# Changing an antibody against a Flavobacterium HxlR-type protein

The target is an HxlR-type helix-turn-helix domain-containing protein from Flavobacterium, and the sequence used may cover just one domain of it. The binding site is mostly helical, with contributions from strands and loops.

Target sequence: MKIKTQDNFPQNNPETSDAVANKNDIIPIMDALYVINGKWRIPIMITLMEGSKRFGEIQKEIDKITSKVLAHELKEMELNSFVEKKTCDESPLRAEYTLTQYSLLLEPVLSSLRDFGILHRKKIREQAV

The binder is an antibody Fv, made of VH and VL domains, with residues numbered sequentially along each chain.

Starting design: VH: EVQLVQSGPELKKPGASVKVSCKASGYTLTDYPINWVRQAPGQGLEWMGWIITLVAKPTYADDFKGRFVFSLDTSVSTAYLQISSLKAEDTAVYYCERILPYSNWGQGTLVTVSS VL: DIQVTQSPSSLSASVGDRVTITCITSTDVRKALNWYQQKPGKVPKLLISGASNLQPGVPSRFSGSGSGTDFTLTISSLQPEDVATYYCLQKRYRPRTFGQGTKVEIK

A model of the two together, with the target as the first chain:
Amino acid sequence: MKIKTQDNFPQNNPETSDAVANKNDIIPIMDALYVINGKWRIPIMITLMEGSKRFGEIQKEIDKITSKVLAHELKEMELNSFVEKKTCDESPLRAEYTLTQYSLLLEPVLSSLRDFGILHRKKIREQAV
Amino acid sequence: EVQLVQSGPELKKPGASVKVSCKASGYTLTDYPINWVRQAPGQGLEWMGWIITLVAKPTYADDFKGRFVFSLDTSVSTAYLQISSLKAEDTAVYYCERILPYSNWGQGTLVTVSS
Amino acid sequence: DIQVTQSPSSLSASVGDRVTITCITSTDVRKALNWYQQKPGKVPKLLISGASNLQPGVPSRFSGSGSGTDFTLTISSLQPEDVATYYCLQKRYRPRTFGQGTKVEIK
């Protein structure tokens, strides 16, 4: 079997050639998905959107997350600059976690995902009836 | 230590423009976002929007899209609110607030719009 | 926009009284609600973040509770320095929206 380059291939079709030719969008989209992907990252982000919280408070808000998994996720999020650990001056030294300014850049992404998820859930419910 | 010092009161005619400054000290302006909050005389607080100072990206509440512009000049550690085509209903105190890690408020800037 | 309704709009109480201010949101905001104090002629001050998290330097007589749509700020024993207007702010949805305020005075 042989594959040949064809001189007759349609080129410069603005509806298809630019979309197909621009594979550079895949890598940055996959990088963004890596940041938000996983069972726990979005739940942790949403929990911290309410304000800073201690480790145990985060764990209580997220059903069935273990201390080991939460510690791992918070560490990864801290290394990626999505979460920071701070000390409360009002009481004995205790650590709290808060979202960084960097993680606020994800808000439009999360809003778009929510909006699509709402529409998709409505579509699925209507099909199942 | 953290301070947000705003520019002084402004008296303007309808149709004019104003630029309120909010100078940050005690921290790096681009480390934390800045809220803008309005309070008309005798009225409550109104969230206008914020600017993510890391990338100078503003977000506006719907009532403040158009004539209201948030901006930064990092060389002088200052956030700005510009209001164009001023109307009488723009008469208010305008506050800047740093939200993270703790809430710190500027002293407010009274903008009065009258003919 | 999310409607945020405070009640009462004003109240007058004696020193030592327990004061309760209610904030009701038009949709579920979970615990994404702040409480602010604005003393006469002063700038606003954040008292409580995330429905119940007391901010540094805020007296322990202040507390917040609630989740979903119904929230309460409580002053367990009103003091003269607590004369102020109190605002709640929902921060789950954009735009963030303040309640209309509750003015607290001493009899």

All structures and effects on binding described here come from computation, not experiment. Each mutant is made from the current lead, the best design so far, and compared with it.

## VL G50->Y

What happens when this glycine in CDR-L2 becomes a tyrosine?

The change is predicted to impair binding and is dropped. VL G50 makes a backbone-to-backbone hydrogen bond with target E50, whereas the mutant cannot be placed reliably on the target. Such a bond needs the main chains to come close, which may leave no room for a ring.

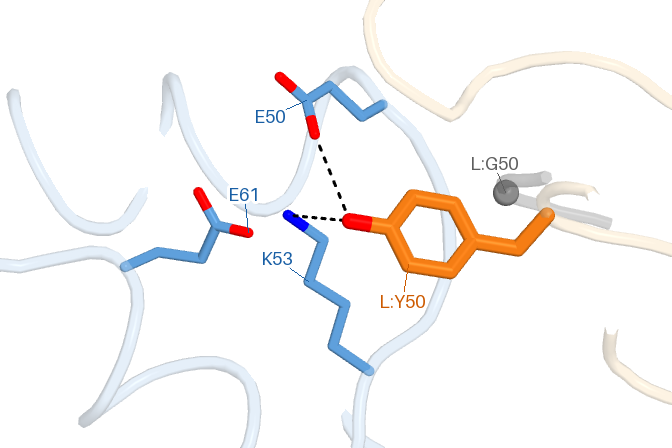
VL G50->Y near target E50, K53 and E61, with the old side chain in gray, the new one in orange and target residues in blue. Dashes in these pictures mark polar contacts in a single prediction; the discussion ignores those that don't recur across predictions.

## VL K31->N

How does asparagine compare with lysine at this CDR-L1 position?

The mutant is a poorer predicted binder, so lysine stays. VL K31 packs against target E50, hydrogen-bonds to it through the backbone, and forms a salt bridge with target E61. The mutant's binding mode is uncertain, but a short, neutral asparagine cannot supply that salt bridge, a likely reason for the setback.

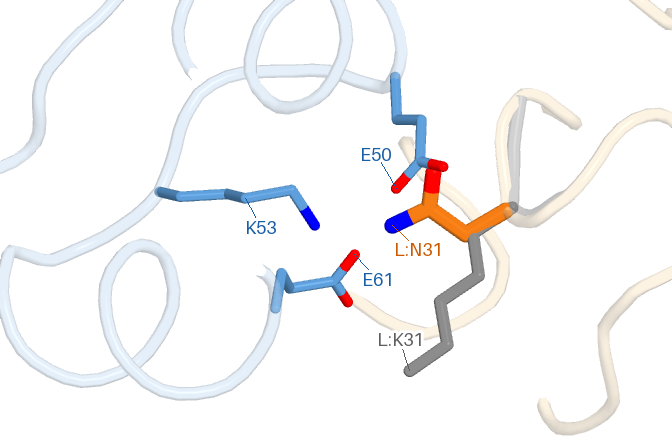
VL K31->N with target E50, K53 and E61, the mutant overlaid on the earlier design's pose.

## VH Y102->L

What is the effect of trading this CDR-H3 ring for leucine?

Predicted binding is about the same, and the starting design remains the current lead. VH Y102 only grazes target K86 and T87, and leucine makes no persistent contact. VL R30 also stops packing against target E50, with no evident cost. The ring seems to contribute little here.

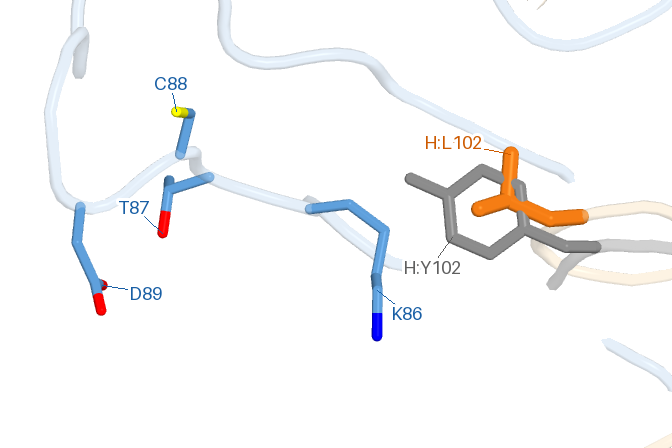
VH Y102->L beside target K86, T87, C88 and D89.

## VH P33->A

How does the design fare with alanine in place of this CDR-H1 proline?

It comes out ahead in the prediction and becomes the current lead. VH P33 packs against target Q101, while alanine forms a backbone hydrogen bond with it. Unlike proline, alanine has a backbone NH to donate, which may explain the gain.

The binder also shifts: VH L100 gains packing against target L104, and VH P101 against target T98, while VH L54 loses its packing against target Q101. The benefit may therefore be spread across the interface.

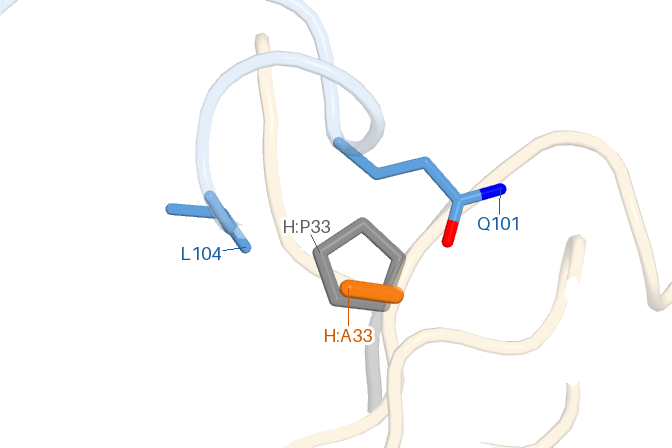
VH P33->A with target Q101 and L104.

## VL N53->R

What does a long, positive side chain do at this CDR-L2 position?

Arginine is predicted to improve binding and is carried forward. Like the asparagine, it hydrogen-bonds to the backbone of target S52, but it also forms salt bridges with target E57 and E96. These attractions appear to outweigh the like charge of nearby target R54. Elsewhere, VH L54 gains a backbone hydrogen bond to target Q101, and VH V55 loses its packing against target L105.

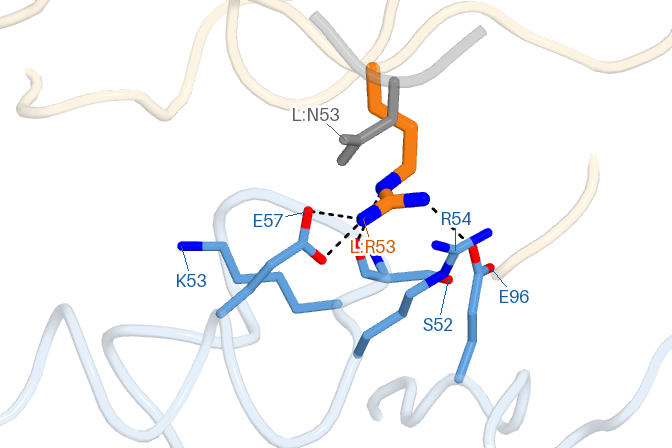
VL N53->R among target S52, K53, R54, E57 and E96.

## VH T53->Y

What follows when one hydroxyl-bearing residue replaces another in CDR-H2?

The calculation strongly disfavors tyrosine, and threonine is kept. VH T53 hydrogen-bonds to target Q101 through both its backbone and its side chain, while the mutant has no dependable modelled position on the target. Tyrosine holds its hydroxyl much farther from the main chain, so it probably cannot reproduce this compact arrangement.

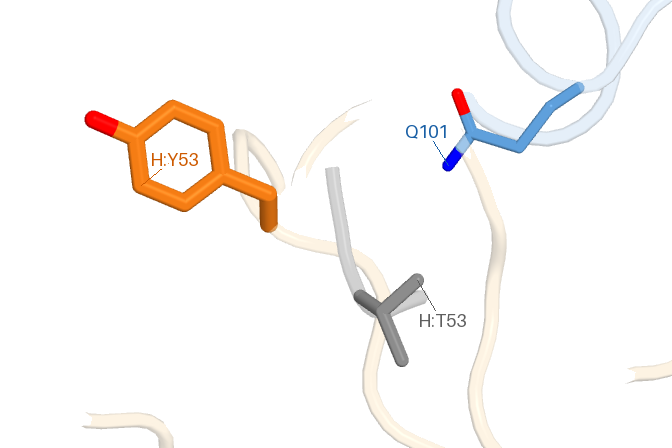
VH T53->Y next to target Q101.

## VL K91->D

What does reversing this charge in CDR-L3 do?

The mutant is a far poorer predicted binder and is set aside. VL K91 packs against target E50 and hydrogen-bonds to its backbone. With aspartate, the prediction does not settle on a trustworthy complex. Aspartate lacks lysine's reach and its donor group, and would put negative charge near a glutamate; any of these could contribute.

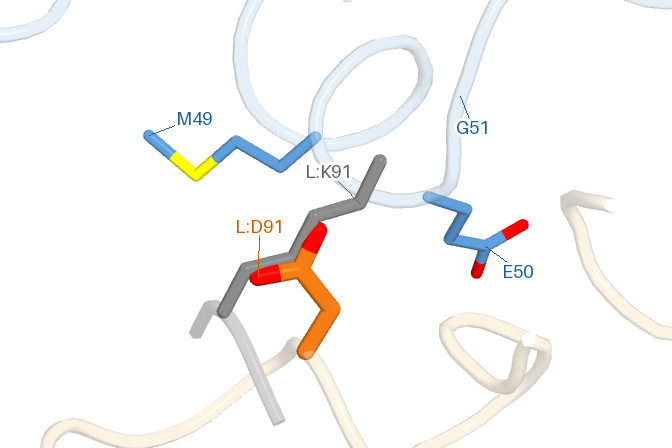
VL K91->D with target M49, E50 and G51.

## VH L100->F

How does a larger hydrophobic residue perform at this CDR-H3 position?

Phenylalanine comes out behind in the prediction, leaving the current lead unchanged. VH L100 packs against target L99, T100 and L104, whereas the ring only brushes target T98, L99 and L104. Neighboring VH P101 also loses its packing against target T98. A flat ring seems to fit this surface less well than a branched side chain.

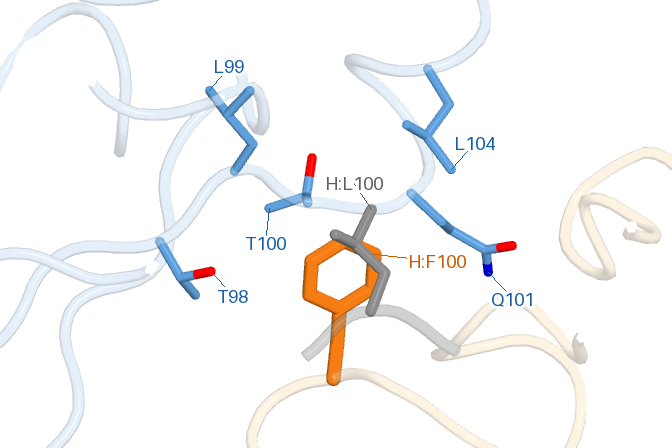
VH L100->F alongside target T98, L99, T100, Q101 and L104.

## VH L54->E

What happens when this CDR-H2 leucine becomes an acidic residue?

The change is favored by the calculation, and this mutant takes over as the current lead. VH L54 packs against target Q101 and makes a backbone hydrogen bond to it, while glutamate has only glancing contact with target Q101 and Y102. Next door, VH V55 regains its packing against target L105.

The glutamate's own contacts do not explain the gain. A small adjustment of the loop is possible, but no new salt bridge appears.

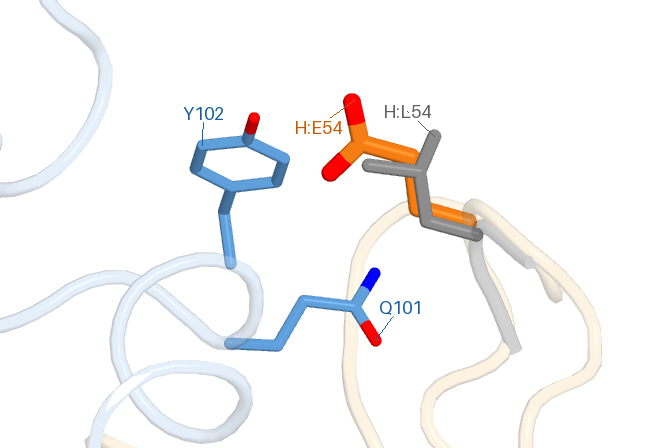
VH L54->E near target Q101 and Y102.

## VH L100->W

How does tryptophan compare with the CDR-H3 leucine?

It is predicted to impair binding severely and is not kept. Leucine's packing against target L99, T100 and L104 gives way to packing against target S52, K86 and T98, and VH P101 again loses its contact with target T98. The large ring apparently cannot occupy leucine's place, and its new contacts do not compensate.

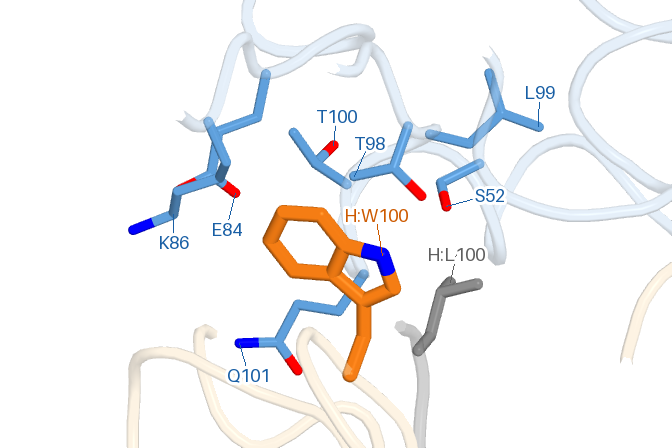
VH L100->W with target S52, E84, K86, T98, L99, T100 and Q101.

## VL R30->Y

What is the result of exchanging this CDR-L1 arginine for tyrosine?

The mutant falls behind the current lead in the prediction, so arginine remains. Both residues pack against target E50, but only arginine forms a salt bridge with it. VL R53 is no longer close to the like charge of target R54, yet any relief is insufficient. The comparison suggests that charge matters at VL position 30, beyond packing alone.

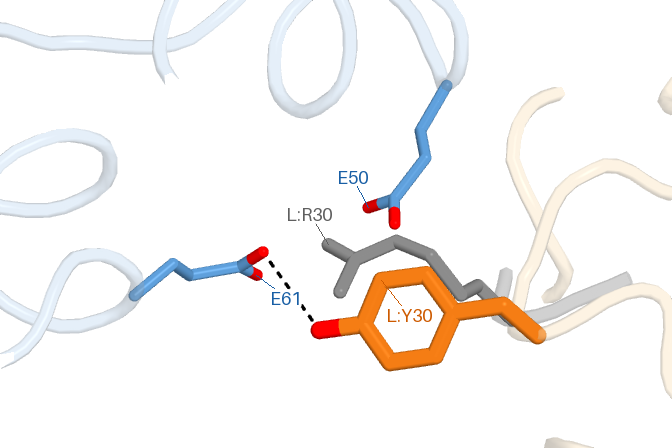
VL R30->Y with target E50 and E61, the earlier binder overlaid on the new pose.

## VH V55->T

What does a polar residue of similar shape do at this CDR-H2 position?

The calculation finds essentially no difference, and valine is retained. VH V55 packs against target L105, which threonine touches only lightly. Replacing a methyl group with a hydroxyl loosens this hydrophobic contact, but the position appears tolerant of that much change.

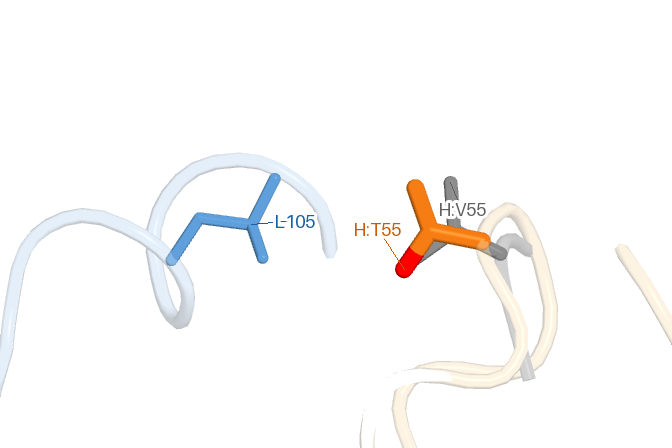
VH V55->T beside target L105.

## VH Y102->F

What happens if this CDR-H3 tyrosine loses its hydroxyl?

Predicted binding hardly moves, so the current lead stands. By this stage VH Y102 hydrogen-bonds to target K86, whereas phenylalanine merely skims that lysine. The bond seems to be worth little, perhaps because water can satisfy the same groups. This agrees with the earlier tolerance of leucine here.

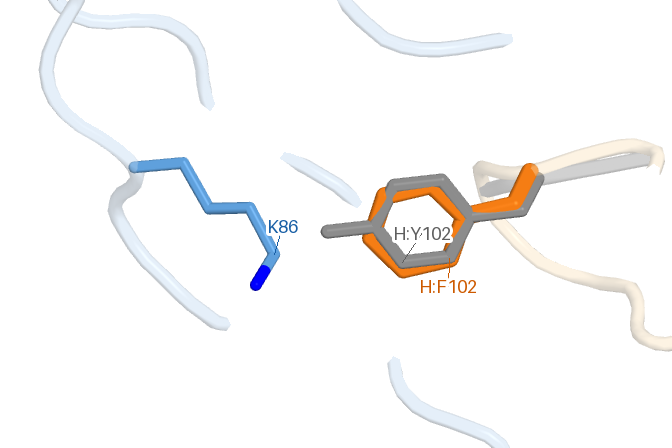
VH Y102->F next to target K86.

## VL R53->N

What does restoring the original CDR-L2 asparagine do in the present design?

The reversal is disfavored by the calculation, and arginine stays. Asparagine makes only faint contact with target S52, giving up the hydrogen bond to its backbone and the salt bridges with target E57 and E96. It also removes the like-charge pairing with target R54. Both directions of this exchange thus suggest that reaching the glutamates is worth some repulsion.

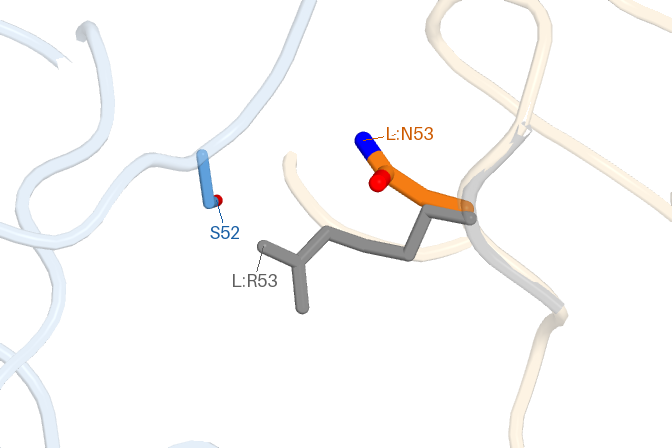
VL R53->N with target S52, the earlier binder overlaid on the new pose.

## VH I52->V

How does shortening this CDR-H2 side chain by one carbon affect the design?

The mutant is a better predicted binder and becomes the current lead. Isoleucine and valine both pack against target Q101, L104 and L105, so the contacts do not reveal why. Valine may simply fit the same space with less crowding.

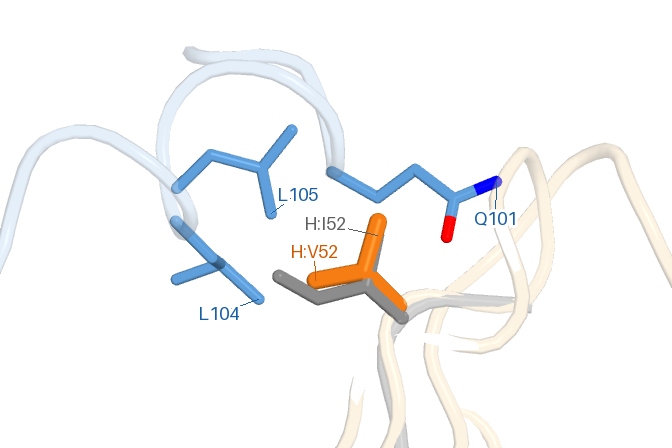
VH I52->V with target Q101, L104 and L105.

## VH L100->Y

How does a ring with a polar tip fare in place of the CDR-H3 leucine?

Tyrosine is predicted to impair binding, and leucine is kept. The ring packs against target L104 but loses leucine's packing against target L99 and T100. Every aromatic residue tried here is disfavored, tryptophan most of all, which points to a limit on size or shape.

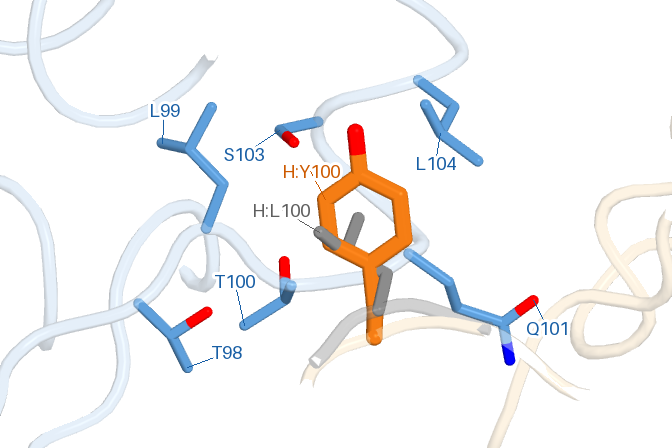
VH L100->Y among target T98, L99, T100, Q101, S103 and L104.

## The final design

The best design overall carries VH P33->A/I52->V/L54->E and VL N53->R. It is a far better predicted binder than the starting design, although confidence in its modelled interface is moderate.

Final sequence: VH: EVQLVQSGPELKKPGASVKVSCKASGYTLTDYAINWVRQAPGQGLEWMGWIVTEVAKPTYADDFKGRFVFSLDTSVSTAYLQISSLKAEDTAVYYCERILPYSNWGQGTLVTVSS VL: DIQVTQSPSSLSASVGDRVTITCITSTDVRKALNWYQQKPGKVPKLLISGASRLQPGVPSRFSGSGSGTDFTLTISSLQPEDVATYYCLQKRYRPRTFGQGTKVEIK

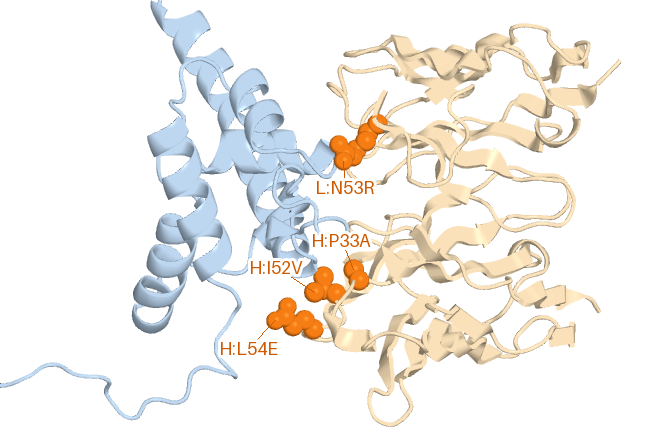
The whole final complex, with the target in pale blue, the binder in pale orange and side chains that differ from the start as orange spheres.

## What this target wants from a binder

On the acidic part of the site, the predictions favor long, positive side chains. VL R30 pairs with target E50, VL K31 with target E61, and VL R53 with target E57 and E96, while VL K91 hydrogen-bonds to the backbone of target E50. Neutral replacements at VL 30, 31 and 53 are disfavored, and aspartate at VL 91 strongly so. Glycine is preferred over tyrosine at VL 50, where the main chains meet. VL R94 also pairs with target E107, though no mutant tests it.

Around target Q101, the predictions favor compact residues and backbone hydrogen bonds. VH T30, D31, A33 and T53 supply those bonds; proline at VH 33 and especially tyrosine at VH 53 are choices to avoid. Glutamate is favored over leucine at VH 54, for reasons that remain unclear.

Against target L99, T100, L104 and L105, the calculation prefers modest aliphatic side chains at the positions that matter most among those tested: valine at VH 52 and leucine at VH 100, with no aromatic ring at the latter. VH 55 and 102 tolerate the replacements tried. Overall, the predictions favor positive charge facing the glutamates and a close fit, without extra bulk, on the hydrophobic patch.